# Mutating an antibody Fv against Veillonella RecA/RadA recombinase

The target is the RecA/RadA recombinase from Veillonella: MATYVNKGETVTFTATEAVAYGNVVAFATRIGVALENIPAGGSGTVGITGVYEIQAKASDKMAVGDAVYWSKTNKEITITADGNTPAGIAVSDKAAATAGVVAVKIG

The starting Fv, numbered sequentially along each chain: VH: EVTLKESGPALVKPTQTLTLTCTFSGFSFDGYLSLIGWIRQPPGKALEWLANIFGNDKKSYNPSLKNRLTISKDTSKNQVVLTMTNMDPVDTATYYCARDRIASFYVWGQGTMVTVSS VL: DIQMTQSPSSLSASVGDRVTITCLASEDIIGNLAWYQQKPGKAPKLLIYAASYLQSGVPSRFSGSGSGTDYTLTISSLQPEDFATYYCQQSGPSSWTFGGGTKVEIK

Predicted complex (target, then binder):
């Protein structure tokens, strides 16, 4: 038995430390993006679906379709899975050894 | 390639309403955090943010100017439109539109100079 | 709304100097800060986003730092092409604010 609630595009998130508007929020097995500033101990809206451009590890090469991960320590998208949170797949290319962003389909 | 171009009148008389159009290309404009903003710069002066419109049609305005500003979009024409009422000579400036990435304006139009004088 | 106080308003420096420009926000902006360079007659160019991330194509002599209300742009070794006006800008869900600008001139 199930009841429809909404499209599943956002969740309410309670922050333990302040989260800036546009910042990545790591959950256990996925990421979201804060749609507002969320003070420490406060609650706010986090986007959990869609495509987001996110800063990427400069040394990593990424191609459309690659599984990518969020490094909480370095606050960047990486191709390295170990120790990092699944973010989704890359939907843009990023050249190796180039500072920049990658478009990530999250969710 | 992402591009934006401002268009509108170069000369406006005091009290008239200014209408500026930003025509954009190279991206989809339908997200929660993706936005196009308008910024102006009087000759020799600092940049001043005017308004933002998000892909989901959420809008925000400079509080000191919000009673004079209206921002809208026409996704079928890839256009964002800014109107500013009751123009005054102090509103003489170069007007830019810009697209954001990670809450920062990473691509700007070339700007359009608007002079307000009788 | 949030006020951005940028200092100094102007400075003179020589090629090779280390240059530091500061922005103070009237309240905590949680790293939602960008730095722009503008040359006469040109649109601004993004240098730094999210307080400390280098925009693609920007030389590594530019760096950003800070947190809370205090933010700094540093040019480690000033080059001839760096003589320009620099702006900081805070971003939030309701309003965005530029600093007053810093004109960097050749000594």
């Amino acid at each position: 038995m199930a009841t429809y609630v909404n499209k599943g595009e956002t969740v309410t998130f309670t922050a333990t430390e302040a989260v800036a508007y546009g910042n990545v929020v790591a959950f256990a097995t996925r990421i979201g993006v804060a749609l507002e500033n969320i003070p420490a101990g406060g609650s706010g809206t986090v986007g959990i679906t869609g495509v987001y451009e996110i800063q990427a590890k400069a040394s990593d090469k990424m191609a459309v379709g690659d599984a990518v991960y969020w490094s909480k320590t370095n606050k960047e998208i990486t191709i390295t899975a170990d120790g990092n949170t699944p973010a989704g797949i890359a939907v843009s290319d990023k050249a190796a050894a180039t500072a920049g962003v990658v478009a990530v389909k999250i969710g | 390639e992402v591009t934006l171009k401002e268009s509108g009148p170069a000369l406006v008389k005091p009290t008239q309403t200014l209408t500026l159009t930003c025509t954009f290309s190279g991206f989809s404009f339908d997200g929660y955090l993706s936005l196009i903003g308008w910024i102006r710069q009087p000759p020799g002066k600092a940049l001043e943010w005017l308004a933002n419109i998000f892909g989901n049609d959420k809008k925000s305005y400079n509080p000191s100017l919000k009673n004079r500003l209206t921002i809208s979009k026409d996704t079928s024409k890839n256009q964002v439109v800014l109107t500013m009422t009751n123009m005054d000579p102090v509103d003489t400036a170069t007007y830019y539109c810009a697209r954001d990435r990670i809450a920062s304006f990473y691509v700007w139009g070339q700007g359009t100079m608007v002079t307000v004088s009788s | 709304d949030i006020q951005m106080t940028q200092s100094p308003s102007s400075l003179s420096a020589s090629v090779g100097d280390r240059v530091t420009i500061t922005c103070l926000a009237s309240e905590d902006i949680i790293g939602n800060l960008a730095w722009y360079q503008q040359k006469p007659g040109k649109a601004p160019k993004l240098l730094i986003y999210a307080a400390s991330y280098l925009q693609s194509g920007v030389p590594s002599r530019f760096s950003g730092s800070g947190s809370g209300t205090d933010y700094t742009l540093t040019i480690s070794s000033l080059q001839p092409e760096d003589f320009a006006t620099y702006y900081c800008q805070q971003s939030g869900p309701s309003s965005w604010t530029f600093g007053g600008g810093t004109k960097v001139e050749i000594k």

All structures and binding effects described here are predictions, not measurements.

## Heavy-chain I102T + A103F

In CDR-H3, Ile102 rests against target Glu53 and Ile54, and Ala103 against target Tyr21. For this mutant, predicted binding weakens. No reliable pose emerges, so either the polar threonine or the bulky phenylalanine could be responsible.

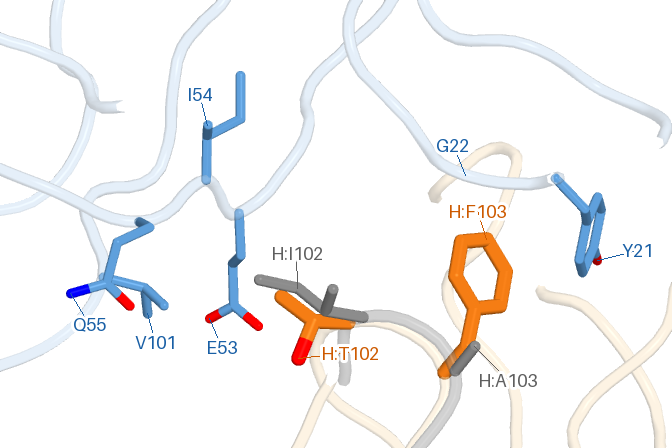
Heavy-chain I102T + A103F near target Tyr21, Glu53 and Ile54, with old side chains gray, new ones orange and target residues blue. These views use one predicted model apiece and draw its polar contacts as dashes; the discussion ignores those that don't recur across predictions.

## Heavy-chain I102F

Here Ile102 alone changes, putting a ring where it meets target Glu53 and Ile54. Introducing I102F lowers the predicted affinity. The complex cannot be placed with confidence, but the site may be too tight for an aromatic side chain.

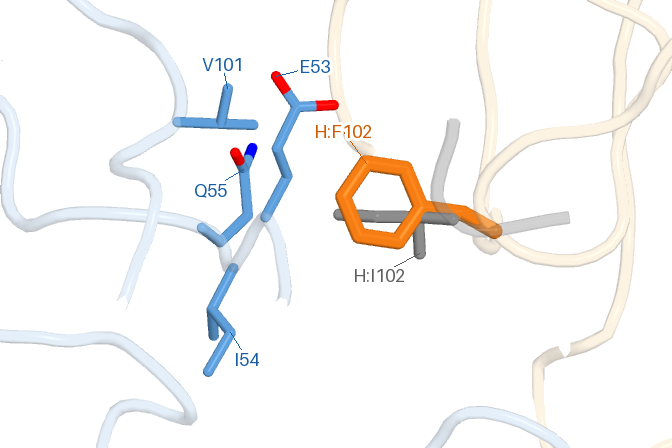
Heavy-chain I102F beside target Glu53, Ile54, Gln55 and Val101.

## Heavy-chain L33E + R99N

Leu33 in CDR-H1 touches target Tyr21 and Leu35, while Arg99 in CDR-H3 forms a salt bridge with target Glu53. The pair weakens modelled binding and leaves the pose uncertain. A carboxylate on a hydrophobic patch is a plausible cost, though it cannot be separated from losing the arginine.

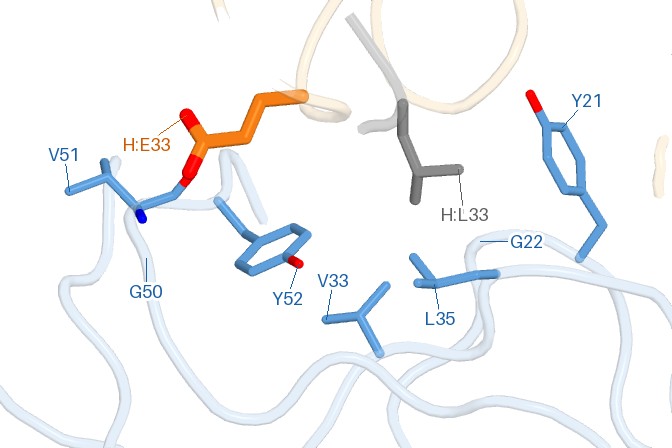
Heavy-chain L33E, overlaid on the earlier pose, near target Tyr21, Val33, Leu35 and Tyr52.

## Heavy-chain I102H + light-chain P93F

Heavy-chain Ile102 contacts target Glu53 and Ile54, and light-chain Pro93 in CDR-L3 lies against target Tyr21. In predicted binding, this is a step back from the running best, still the starting design. There is no dependable structure to inspect, though either aromatic ring might crowd its site.

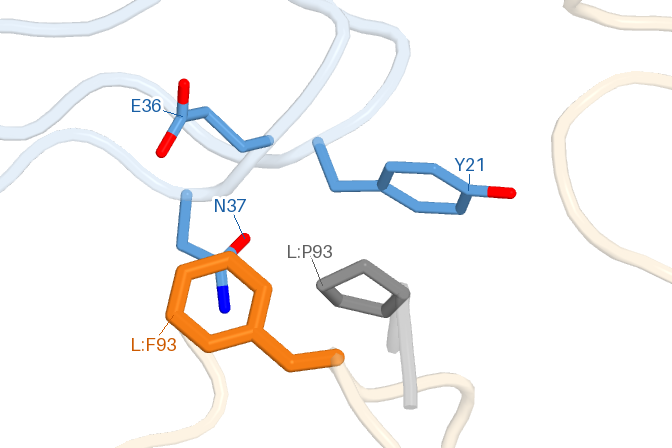
Light-chain P93F, overlaid on the earlier pose, near target Tyr21, Glu36 and Asn37.

## Heavy-chain I102L + light-chain I30L

Two isoleucines become leucines: heavy-chain Ile102, against target Glu53 and Ile54, and light-chain Ile30 in CDR-L1, against target Ala18 and Ala20. For predicted binding, the pair is highly beneficial, and this mutant becomes the running best.

Heavy-chain Leu102 now meets target Val101, and light-chain Leu30 touches target Ala20 and Asn37. Light-chain Tyr49 trades packing for a hydrogen bond with target Gln55, and light-chain Pro93 reaches target Glu36. Heavy-chain Arg101 leaves target Val101, and heavy-chain Arg99 loses its salt bridge, which therefore looks dispensable. Moving the branch points probably lets the interface settle differently while staying hydrophobic, but neither mutation can be credited alone.

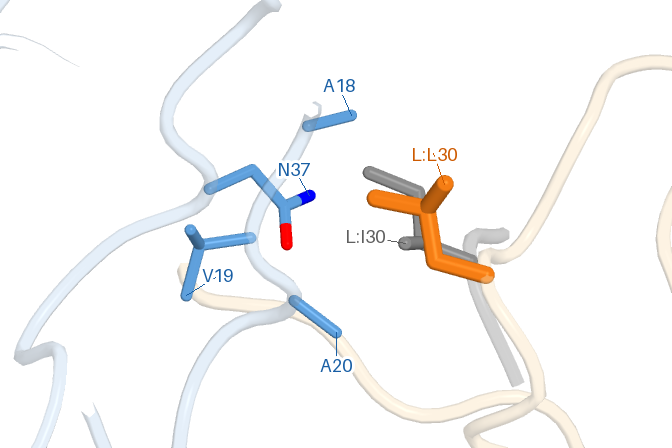
Light-chain I30L beside target Ala18, Ala20 and Asn37.

## Heavy-chain Y106E + light-chain L30I

Heavy-chain Tyr106 in CDR-H3 has no stable target contact, while light-chain Leu30, touching target Ala20 and Asn37, reverts to isoleucine. The computed binding strength falls sharply. Ile30 keeps only the Ala20 contact, and Glu106 does not engage the target. The lost reach may matter, but so may tyrosine's support of the loop.

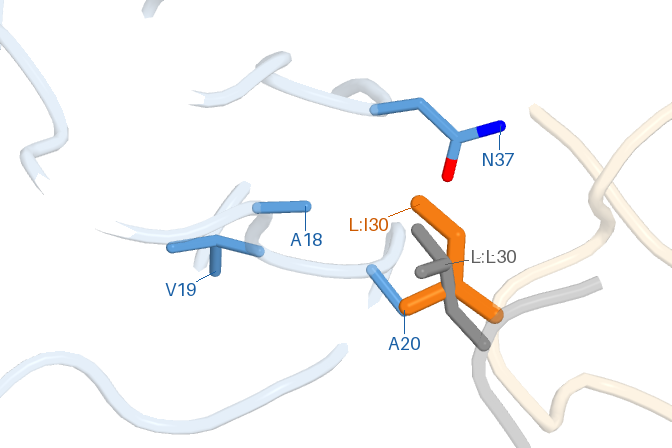
Light-chain L30I beside target Ala20 and Asn37.

## Light-chain N32V + P93N

In the running best, Asn32 in CDR-L1 hydrogen-bonds to the backbone of target Tyr21, and Pro93 sits against target Tyr21 and Glu36. Introducing both mutations greatly reduces the expected affinity, and no convincing pose is found. Valine's side chain cannot make that hydrogen bond, and removing proline may loosen CDR-L3.

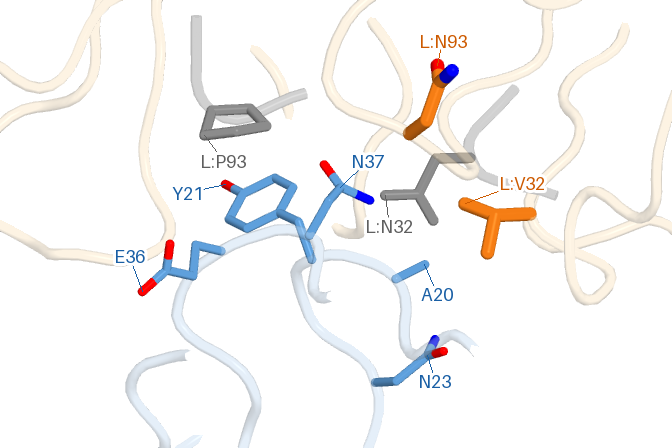
Light-chain N32V + P93N near target Ala20, Tyr21 and Glu36.

## Light-chain L30V + Y49D

Leu30 contacts target Ala20 and Asn37, and framework Tyr49 hydrogen-bonds to target Gln55. Together these mutations severely weaken predicted binding. The geometry is unresolved, but both replacements are shorter and may fail to reach their partners.

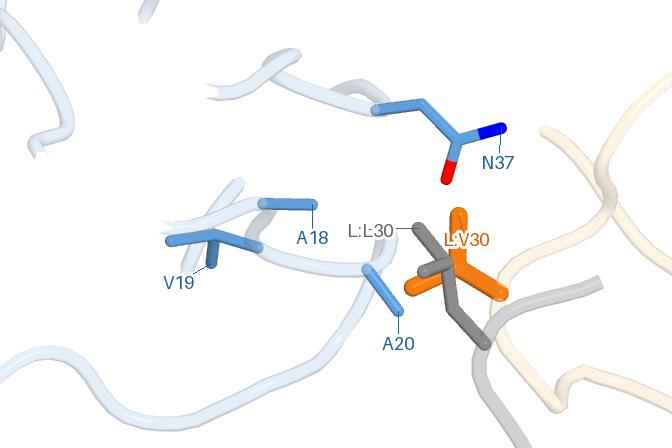
Light-chain L30V beside target Ala20 and Asn37.

## Heavy-chain F54W

Phe54 in CDR-H2 only grazes target Tyr21. In modelled binding, F54W improves on the running best, and it is carried forward with the two leucines. Trp54 both packs against Tyr21 and hydrogen-bonds to it, while heavy-chain Leu33 gains contacts with target Val33 and Tyr52. The indole probably helps by offering a broader face and an NH donor that phenylalanine lacks.

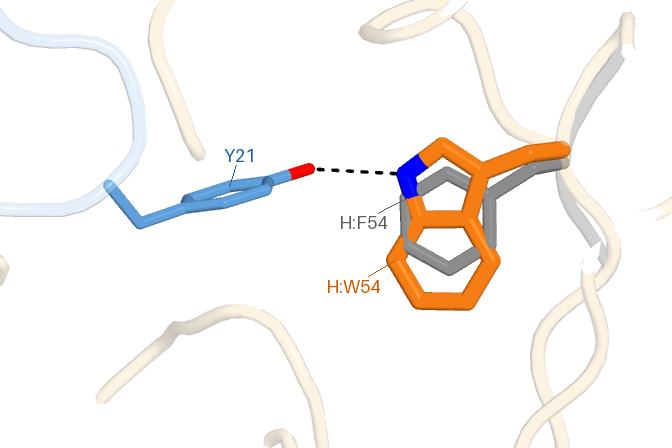
Heavy-chain F54W beside target Tyr21.

## Heavy-chain F29L + Y32P

In CDR-H1, Phe29 makes no lasting target contact, whereas Tyr32 hydrogen-bonds to target Glu9 and lies against Glu9, Thr10 and Leu35. For predicted binding, the pair is about neutral and is not kept. Pro32 retains only the Leu35 contact, and light-chain Leu30 picks up target Ala18. The tyrosine's hydrogen bond may be worth little.

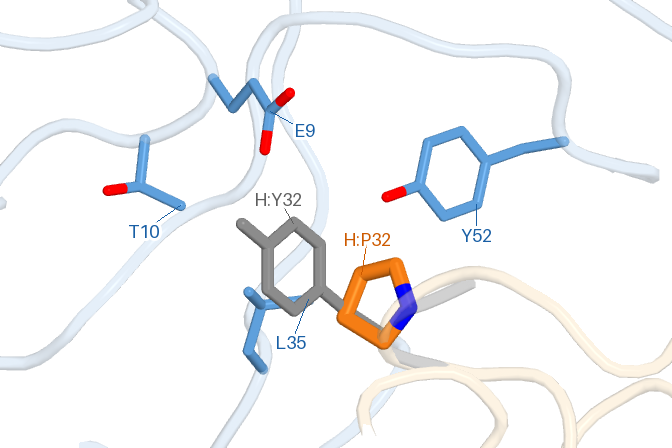
Heavy-chain Y32P near target Glu9, Thr10 and Leu35.

## Heavy-chain D100E

Asp100 in CDR-H3 has no consistent contact with the target. With one extra methylene, predicted binding drops steeply. Glu100 has no such contact either, so the contacts do not explain the loss. Aspartate may help hold the loop's shape.

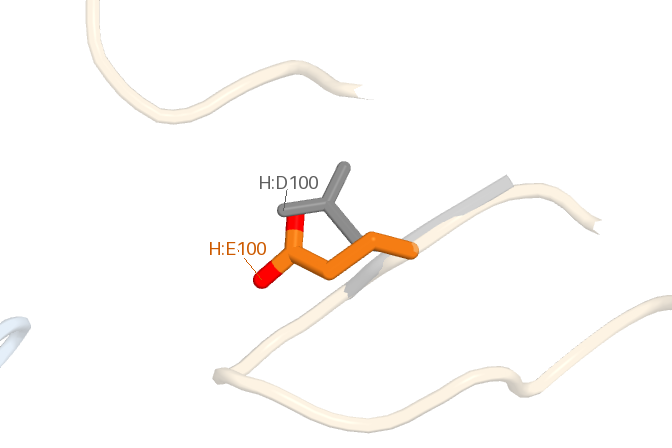
Heavy-chain D100E, with no target residue close enough to draw.

## Heavy-chain Y32P

Tyr32, which touches target Glu9, Thr10 and Leu35, now changes alone. Introducing Y32P leaves the computed affinity essentially unchanged, and the running best keeps tyrosine. Pro32 again holds only Leu35, while heavy-chain Leu33 gains target Gly22 and light-chain Leu30 gains target Ala18, perhaps in compensation. By comparison, F29L seems to have had little effect.

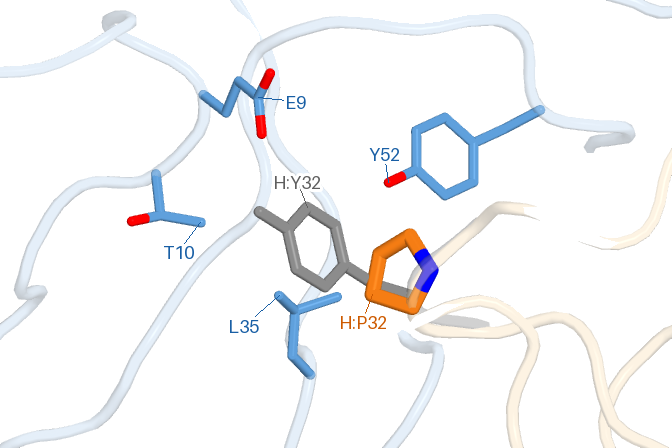
Heavy-chain Y32P near target Glu9, Thr10, Leu35 and Tyr52.

## Heavy-chain S28P

Ser28 in CDR-H1 has no regular partner on the target. S28P leaves predicted binding much as it is and is not adopted. Proline finds no partner either, and heavy-chain Arg101 loses its packing against target Glu53 but keeps the salt bridge. This stretch of loop appears tolerant.

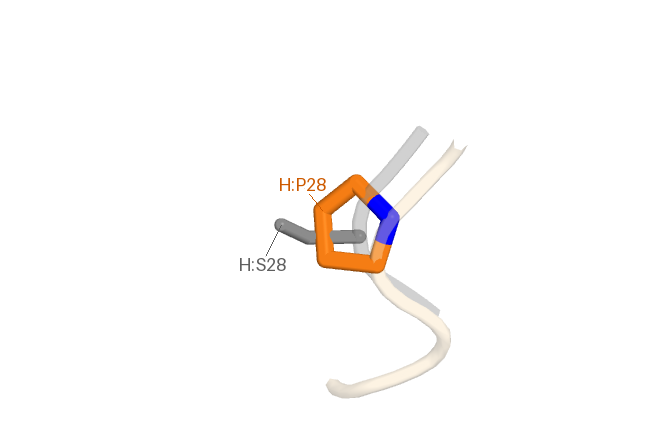
Heavy-chain S28P, with no target residue near enough to show.

## Light-chain W96V

Trp96 in CDR-L3 just brushes target Tyr21. In expected binding, W96V is a long step back from the running best. Val96 makes no stable target contact, and heavy-chain Ala103 loses Tyr21, although light-chain Tyr53 gains a hydrogen bond to the backbone of target Lys75. The large ring probably braces the binder's pocket around Tyr21.

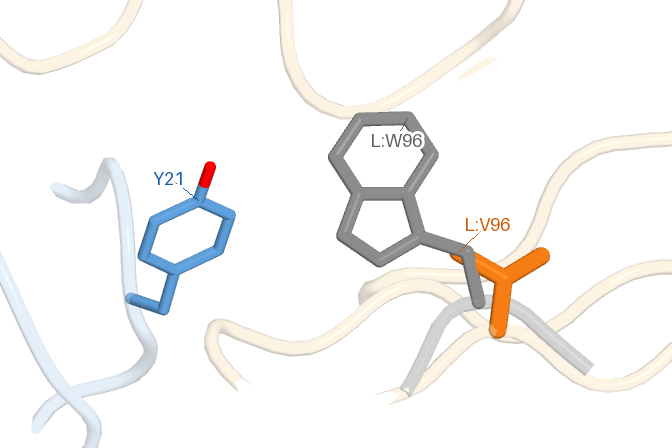
Light-chain W96V beside target Tyr21.

## Light-chain N32Y + Y53R

Asn32 bonds to the backbone of target Tyr21, and Tyr53 in CDR-L2 leans on target Gln55. For predicted binding, the pair is strongly detrimental.

Tyr32 packs against target Ala20 and Tyr21 and bonds to the target backbone at Tyr21 and Asn23. Arg53 keeps Gln55 and bonds to the backbone of target Asn74 and Lys75. However, heavy-chain Ala103 loses target Tyr21, and light-chain Pro93 loses target Glu36. The new contacts may come at the expense of a better central fit.

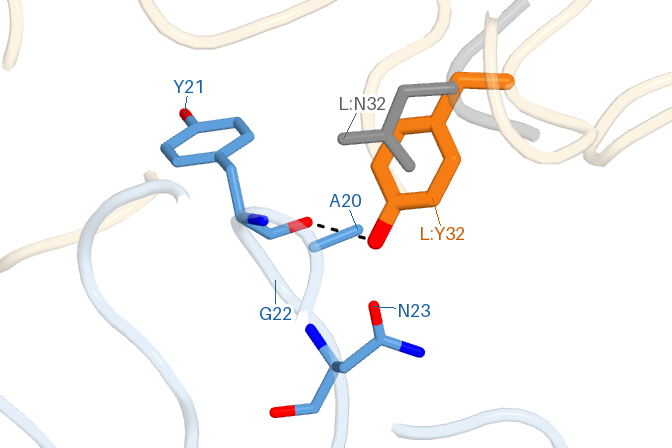
Light-chain N32Y near target Ala20, Tyr21 and Asn23.

## Heavy-chain R101A + light-chain N32F

Heavy-chain Arg101 in CDR-H3 packs against target Glu53 and forms a salt bridge with it, while light-chain Asn32 holds the backbone of target Tyr21. For this mutant, modelled binding is far weaker, with no trustworthy pose. Neither replacement can supply the original polar interaction, and either loss could contribute.

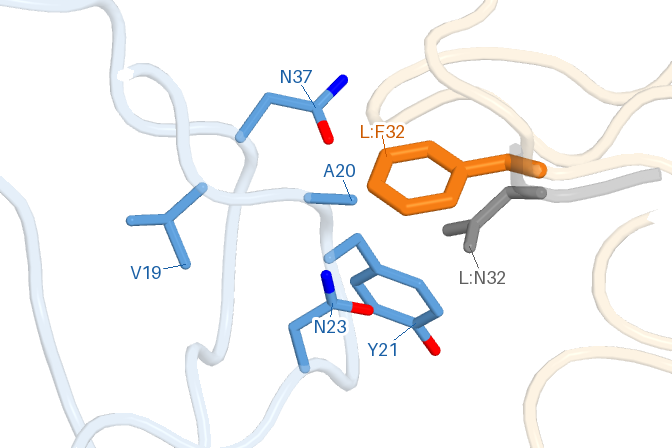
Light-chain N32F, overlaid on the earlier pose, near target Ala20, Tyr21 and Asn23.

## Light-chain N32P

Asn32, with its hydrogen bond to the backbone of target Tyr21, is mutated alone. Introducing proline sharply lowers the predicted affinity and leaves the binding mode uncertain. Proline removes the side-chain amide and may distort CDR-L1. A preference for a compact polar residue would also fit the valine, tyrosine and phenylalanine mutants, although each carries a second mutation.

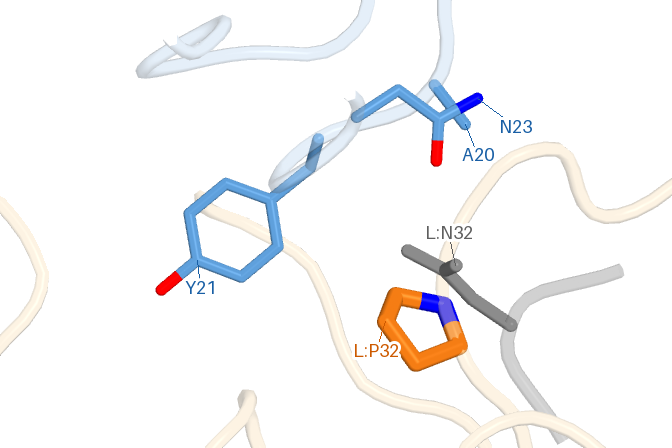
Light-chain N32P near target Ala20, Tyr21 and Asn23.

## The final design and what the target wants

The overall best combines heavy-chain F54W + I102L with light-chain I30L: VH: EVTLKESGPALVKPTQTLTLTCTFSGFSFDGYLSLIGWIRQPPGKALEWLANIWGNDKKSYNPSLKNRLTISKDTSKNQVVLTMTNMDPVDTATYYCARDRLASFYVWGQGTMVTVSS VL: DIQMTQSPSSLSASVGDRVTITCLASEDILGNLAWYQQKPGKAPKLLIYAASYLQSGVPSRFSGSGSGTDYTLTISSLQPEDFATYYCQQSGPSSWTFGGGTKVEIK

It is predicted to bind far better than the starting design, with moderate confidence in the modelled interface.

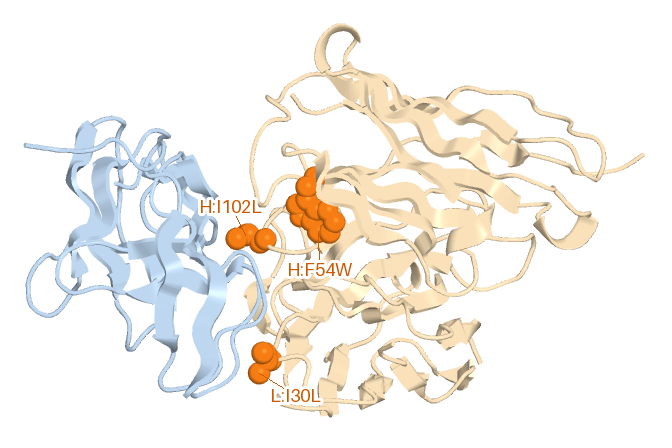
The whole final complex, with the target pale blue, the binder pale orange and the side chains that differ from the start as orange spheres.

The predictions favor a binder that surrounds target Tyr21. Heavy-chain Trp54 offers a broad ring and a hydrogen bond, heavy-chain Ala103 and light-chain Pro93 provide compact packing, and light-chain Asn32 gives the target backbone a small polar partner. Heavy-chain Leu33 extends the hydrophobic contact to target Val33, Leu35 and Tyr52.

Around that core, heavy-chain Arg101 supplies a positive charge for target Glu53, and light-chain Tyr49 and Tyr53 engage target Gln55. Leucines at light-chain 30 and heavy-chain 102 are favored as a pair. The former reaches target Ala20 and Asn37, while the latter is not among the final model's steady contacts.

Heavy-chain positions 28, 29 and 32 tolerate the mutations tried. The predictions argue against aromatic bulk at heavy-chain 102, replacing light-chain Asn32 and, less certainly, a charge at heavy-chain 33. They also favor keeping heavy-chain Asp100 and light-chain Trp96, which make little or no target contact but may shape the loops that do.